The starting design is a nanobody that sits on the helices of a HEAT repeat protein from Megasphaera sp. UPII 135-E, mainly through its CDR3 loop.

Target sequence, possibly one domain of the protein: MLQLCFNKYNFSDVLSKMAIFSQKSETEIIKSFETLKSFLYNVDFDKLEDSVLSTIIQYSIGLSSHNEKDIRVQATRTIILLCKSKYKELALNQLSKMMDNEIYQIKIEIIYGVYELDFKDNTKKNYIIKKGLVDNHYLIRKAANETKEKININNDTI

Starting nanobody: QVQLVESGGGSVQAGGSLRLSCAASGKTFNLRVMGWFRQAPGKEREGVAALNRKDGSTYYADSVKGRFTVSLDNAKNTVYLQMNSLKPEDTALYYCAARYMSYLGSFWFLIYDYWGQGTQVTVSA

Modelled complex:
Amino acid sequence: MLQLCFNKYNFSDVLSKMAIFSQKSETEIIKSFETLKSFLYNVDFDKLEDSVLSTIIQYSIGLSSHNEKDIRVQATRTIILLCKSKYKELALNQLSKMMDNEIYQIKIEIIYGVYELDFKDNTKKNYIIKKGLVDNHYLIRKAANETKEKININNDTI
Amino acid sequence: QVQLVESGGGSVQAGGSLRLSCAASGKTFNLRVMGWFRQAPGKEREGVAALNRKDGSTYYADSVKGRFTVSLDNAKNTVYLQMNSLKPEDTALYYCAARYMSYLGSFWFLIYDYWGQGTQVTVSA
């Protein structure tokens, strides 16, 4: 009952804000991502309807190419979170593309973000980290090497 | 839905100590990292210290290692910054920040989701 109320209430508010995103100021777009993150951190992805998840990931992917860096950052963080959903392949593919053409700050967020995620099949996660290992920017290579080393340590400590 | 409120700022003479507090309220359960930042006049904001709430690990800027200590009271959702051996160059507006994602390697000062309004620290010669 409580979970149903949160999902229903949050969905309507989220969808309403997304329906008019093309007319929103940068501040309103940032606030929409704050609302969206709060919702997604408190919901069971397996219980969300496909139409809701599809809308959220399309919104986030669309805004991941915005001119304003701060909006791209918020979109990126949401796409990373959506890697926990049934749309993980779409999310991971977008993050992989962003490893080719983003600023170093966003690439570092992608590397750290995907490291934190556990998958049954880590092939795409490892591919993203591998892109970081050979990036032209030394800070990205440093971040990627750190996550690679942490993976080895965590496997040894269990 | 998260609010961070700093307190404990003030004026002290060089060599003195201050303890800053940051109380977090709202939906804080999934916040994994809390940290301290500072901004001196005419300078860019810089990371000071951070603490991972889940594993207790900490990170410090080189300029404050050995002088500053970050700690946490999980029951109160409050992070502290104990500042000892203060220098005039520590004068700044100090901000608390919090993050959902838990991993913070060498770039522990990036990727924060929430920020406080800041508390002023002034260290006179």

Numbering is sequential along each chain rather than by an antibody scheme. Binder Phe107 lies against target Ile108, Tyr112, Leu139 and Ala143, while binder Ser102 and Ser106 hydrogen-bond to target Glu116 and Glu146, respectively. Binder Tyr100 and CDR1's Asn30 both meet target Tyr41. All structures and binding effects here are computed predictions, not measurements.

## Candidate 1: Y103P

Q: What does Y103P, a proline in CDR3, do?

A: The candidate is predicted to bind more tightly and becomes the parent sequence. Tyrosine rests against target Tyr112, Tyr115 and Lys150, whereas proline only grazes Tyr112. The pose shifts: hydrogen bonds to target Tyr41 and Glu116 go, but packing on target Tyr41 and Lys37 is added, and binder Arg99 gains a salt bridge to target Glu109. Proline may favor a better-fitting loop shape.

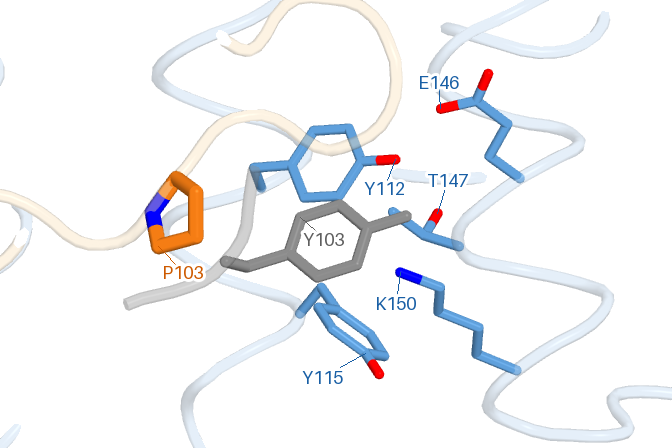
Y103P, with the old side chain gray, the new one orange, and target residues including Tyr112, Tyr115 and Lys150 blue. In every panel, a dashed line is a polar contact in that particular model; the text follows the consensus of the predictions, so the two can differ.

## Candidate 2: S106D

Q: How does an acid in CDR3, S106D, fare?

A: It is predicted to bind far more weakly. Serine hydrogen-bonds to target Glu146 through both backbone and side chain. Aspartate plausibly repels that glutamate, though no reliable pose emerges to show it.

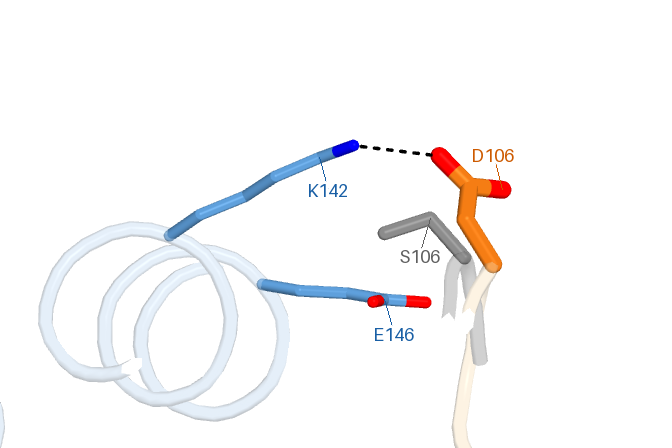
S106D beside target Lys142 and Glu146.

## Candidate 3: R99N

Q: What follows when R99N removes a CDR3 charge?

A: The nanobody is predicted to bind much more weakly. Arginine pairs with target Glu109, despite lying near the like-charged target Arg77. Short, neutral asparagine cannot form that salt bridge, a likely cause, although its pose is uncertain.

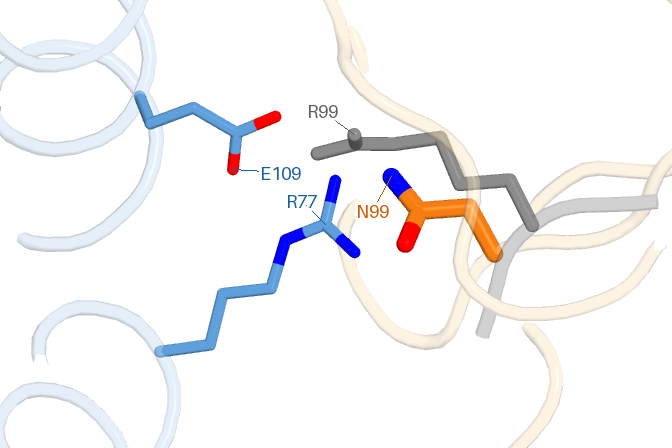
R99N with target Arg77 and Glu109.

## Candidate 4: M101K

Q: And when M101K adds a charge to CDR3?

A: This candidate is predicted to bind far more weakly. Methionine nestles against target Arg77 and Ile80, which lysine merely brushes. The pose moves, and binder Ser102 and Leu104 lose packing. A charge seems ill suited to this contact.

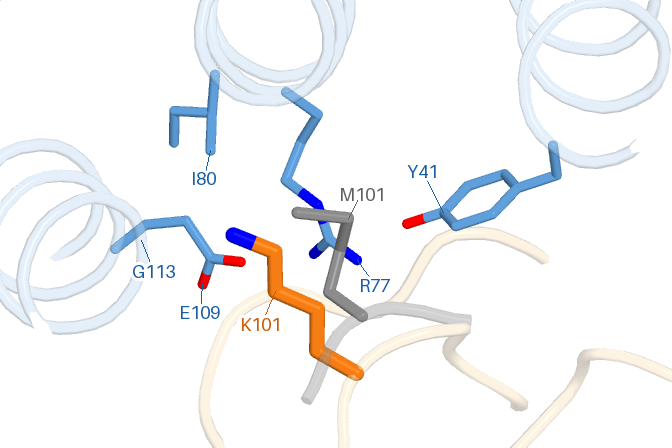
M101K among target Tyr41, Arg77 and Ile80.

## Candidate 5: R32H

Q: What is the effect of R32H in CDR1?

A: The design is predicted to bind much more weakly. Arginine only skims target Tyr41, and histidine holds no lasting contact, so local contacts explain little. Binder Met101, Ser102 and Leu104 lose packing, suggesting that arginine helps position CDR3.

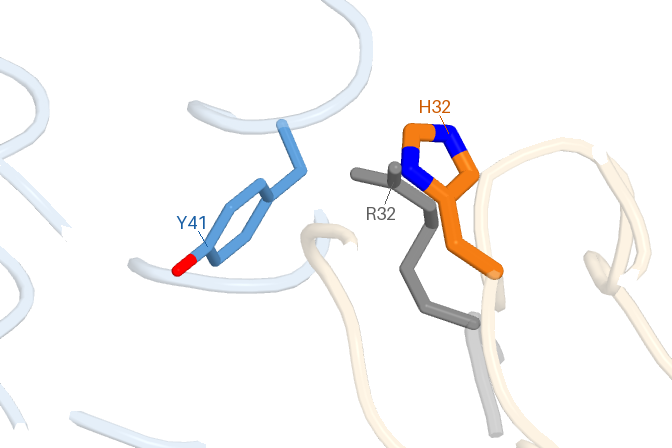
R32H near target Tyr41.

## Candidate 6: N30S

Q: How does N30S, a smaller polar residue in CDR1, compare?

A: It is predicted to bind about as tightly as the parent sequence, which stays. Both side chains lean on target Tyr41, and an added contact there from binder Phe29 brings no clear benefit.

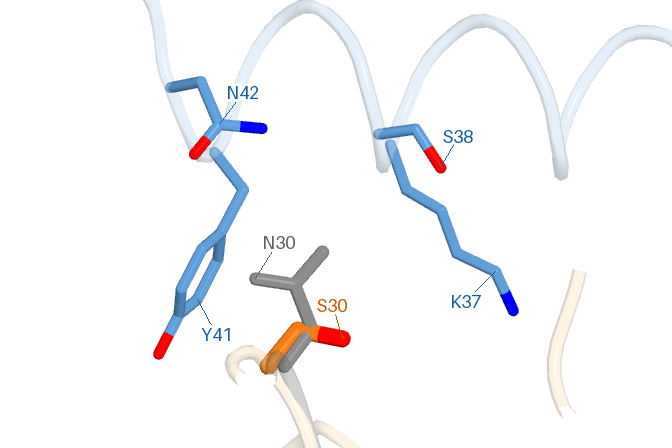
N30S near target Tyr41 and Asn42.

## Candidate 7: N30V

Q: What about a nonpolar residue there, N30V?

A: With valine, the nanobody is predicted to bind more tightly, and the substitution is kept. The contact is still with target Tyr41. Valine's branched hydrocarbon may suit that aromatic residue better than polar asparagine or serine does.

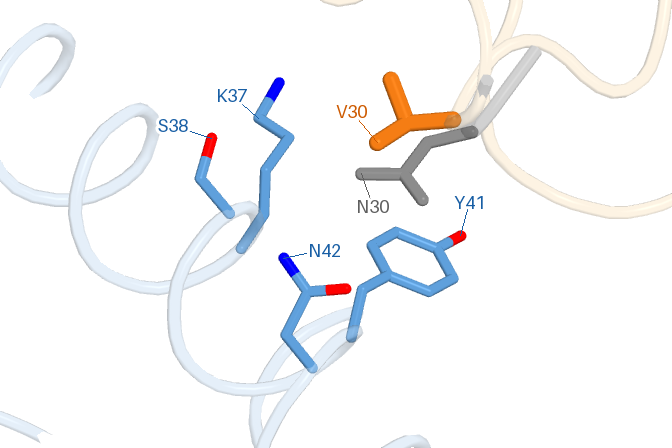
N30V near target Tyr41 and Asn42.

## Candidate 8: I111L

Q: What comes of moving a side-chain branch in CDR3 with I111L?

A: The result is predicted to bind more tightly and becomes the parent sequence. Leucine retains the backbone hydrogen bond to target Arg77 and the contact with target Gln105, while trading target Val73 for Glu109. Since the two side chains are isomers, shape is the likely reason.

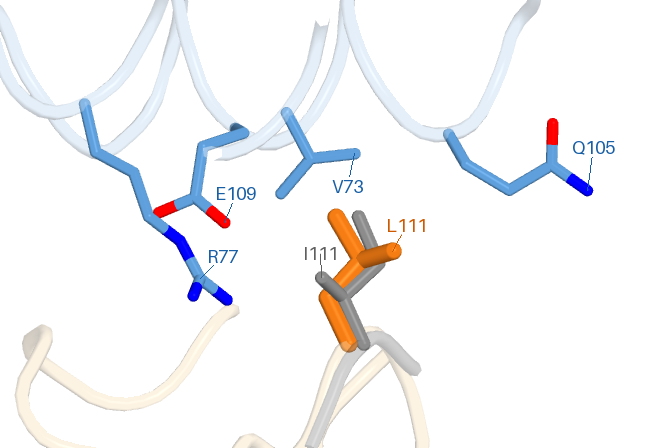
I111L among target Val73, Arg77, Gln105 and Glu109.

## Candidate 9: L111F

Q: How does the same position respond to a ring, L111F?

A: The candidate is predicted to bind far more weakly. Phenylalanine keeps leucine's contacts and adds target Val73 and Ile106, but binder Asp113 loses its hydrogen bond to target Gln74. The bulk may displace neighbors, costing more than the extra packing returns.

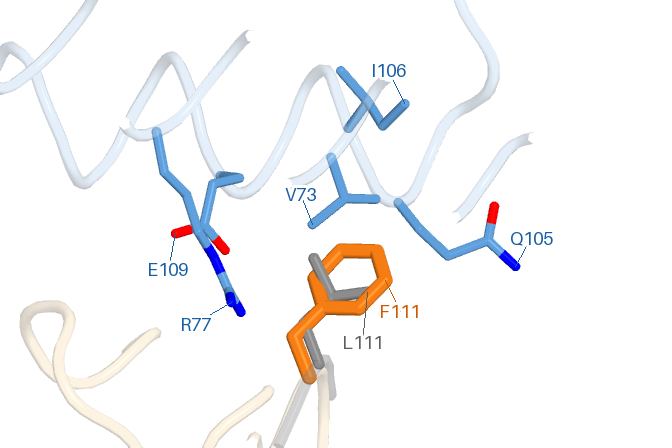
L111F among target Val73, Gln105, Ile106 and Glu109.

## Candidate 10: R99Y

Q: What does the aromatic substitution R99Y do in CDR3?

A: The design is predicted to bind much more weakly, and it cannot be placed with confidence. Like asparagine, tyrosine lacks the charge to pair with target Glu109, which strengthens the inference that the salt bridge matters.

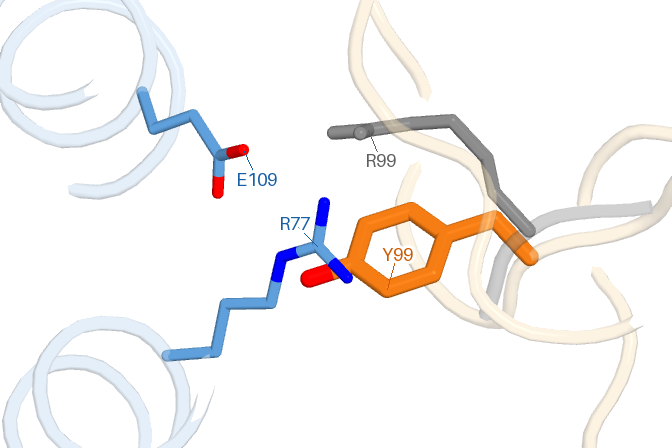
R99Y with target Arg77 and Glu109.

## Candidate 11: L104H

Q: How does L104H, midway along CDR3, fare?

A: It is predicted to bind far more weakly. Leucine spans target Ile108, Glu109 and Tyr112; histidine keeps only the last, adding a backbone hydrogen bond to it. Binder Tyr100 and Ser102 also lose hydrogen bonds. This helix face appears to prefer nonpolar coverage.

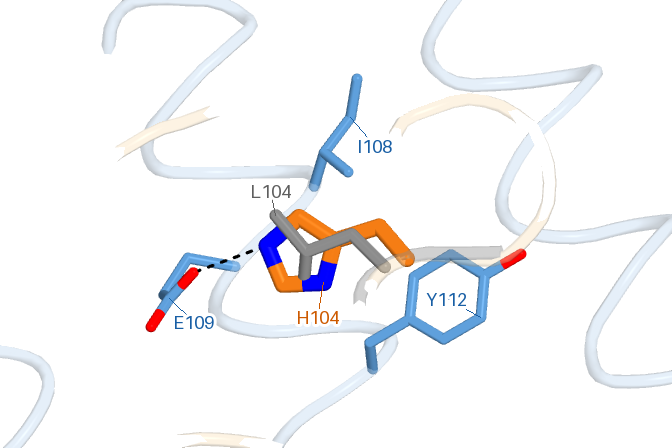
L104H against target Ile108, Glu109 and Tyr112.

## Candidate 12: K27L

Q: What happens when K27L removes a CDR1 charge?

A: Predicted binding is essentially unchanged, and the parent sequence keeps lysine. Either residue scarcely reaches target Ser38, so the position is probably peripheral.

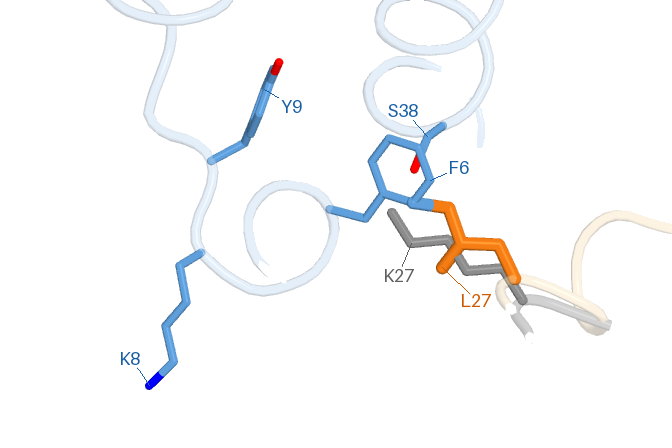
K27L near target Phe6, Lys8, Tyr9 and Ser38.

## Candidate 13: M101D

Q: What does a negative charge in CDR3, M101D, bring?

A: The nanobody is predicted to bind much more weakly. Aspartate replaces methionine's packing on target Arg77 with a salt bridge and hydrogen-bonds to target Tyr41. However, binder Phe29 lets go of that tyrosine, and binder Tyr100 of that arginine. With both charges disfavored, nonpolar packing seems to matter most here.

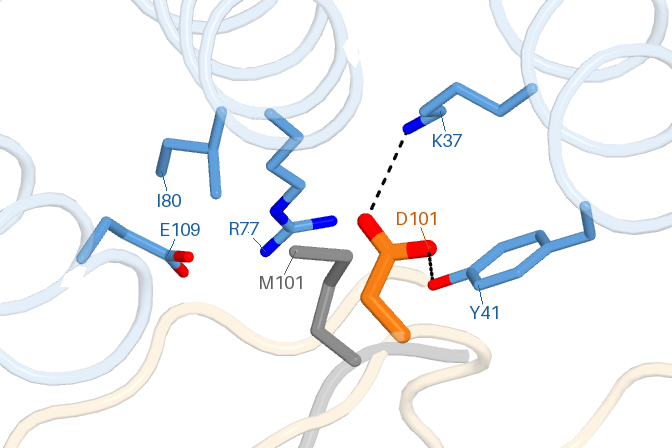
M101D among target Tyr41, Arg77 and Ile80.

## Candidate 14: S106Y

Q: How does S106Y, a larger hydroxyl-bearing residue in CDR3, compare?

A: This candidate is predicted to bind far more weakly. Tyrosine reaches target Lys142 and preserves the backbone hydrogen bond to target Glu146, but loses the side-chain one. Binder Tyr114 also loses its hydrogen bond to target Glu34. Together with S106D, this suggests a need for a small, neutral donor.

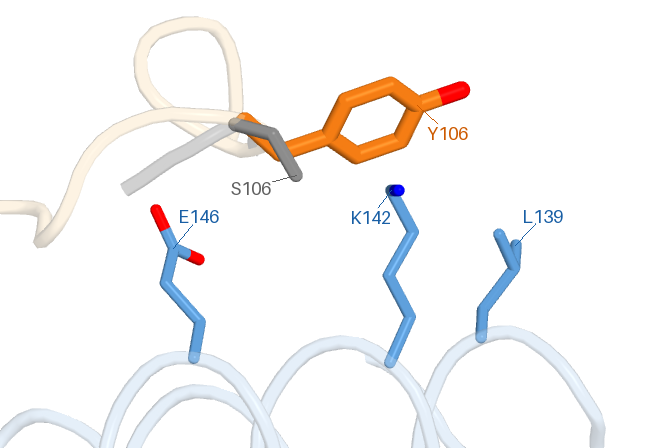
S106Y beside target Leu139, Lys142 and Glu146.

## Candidate 15: F107Y

Q: What does adding a hydroxyl in CDR3 through F107Y do?

A: The design is predicted to bind more weakly, so phenylalanine stays. The ring remains on target Ile108, Leu139 and Ala143 and gains a hydrogen bond to that leucine's backbone, but leaves target Lys142. The bond may not repay the cost of stripping water from the hydroxyl in a largely nonpolar patch.

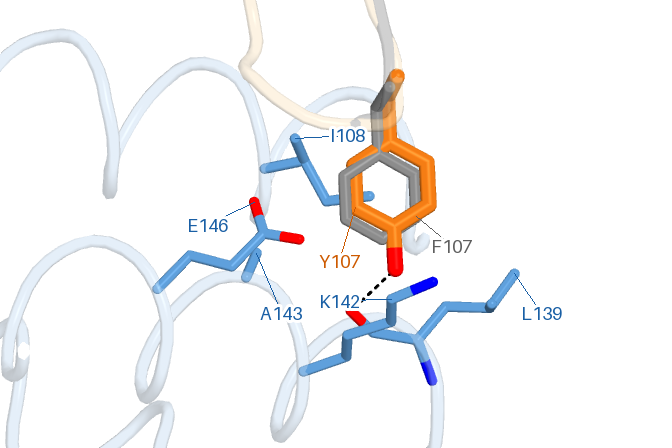
F107Y among target Ile108, Leu139, Lys142 and Ala143.

## What the predictions favor

The best design carries N30V, Y103P and I111L. It has a confidently modelled interface and is predicted to bind far more tightly than the start.

Final nanobody: QVQLVESGGGSVQAGGSLRLSCAASGKTFVLRVMGWFRQAPGKEREGVAALNRKDGSTYYADSVKGRFTVSLDNAKNTVYLQMNSLKPEDTALYYCAARYMSPLGSFWFLLYDYWGQGTQVTVSA

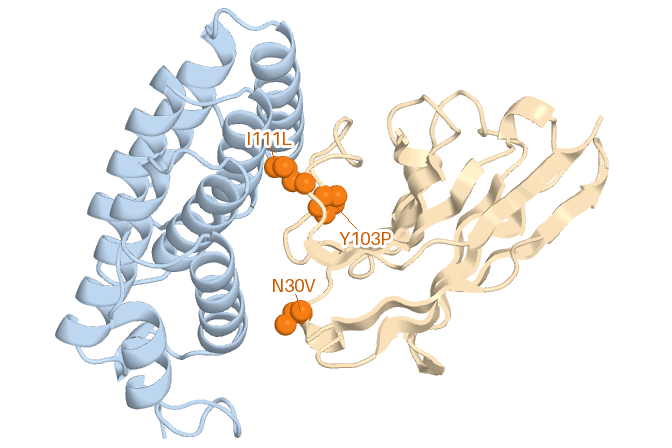
The final complex, target pale blue and binder pale orange, with the N30V, Y103P and I111L side chains as orange spheres.

The predictions favor a CDR3 that lays nonpolar side chains along the helices: binder Met101 on target Arg77, Leu104 and Phe107 around target Ile108, and Leu111 on target Gln105 and Glu109. Binder Pro103 may shape this loop, while CDR1's Val30 covers target Tyr41 and Arg32 may lend indirect support.

They also favor matched partners for the target's acids: a positive residue at binder position 99 for Glu109, and a small hydrogen-bond donor at 106 for Glu146. On the binder, they argue against either charge at 101, acid or bulk at 106, polar rings at 104 and 107, and phenylalanine at 111, even where the substitution adds a contact of its own.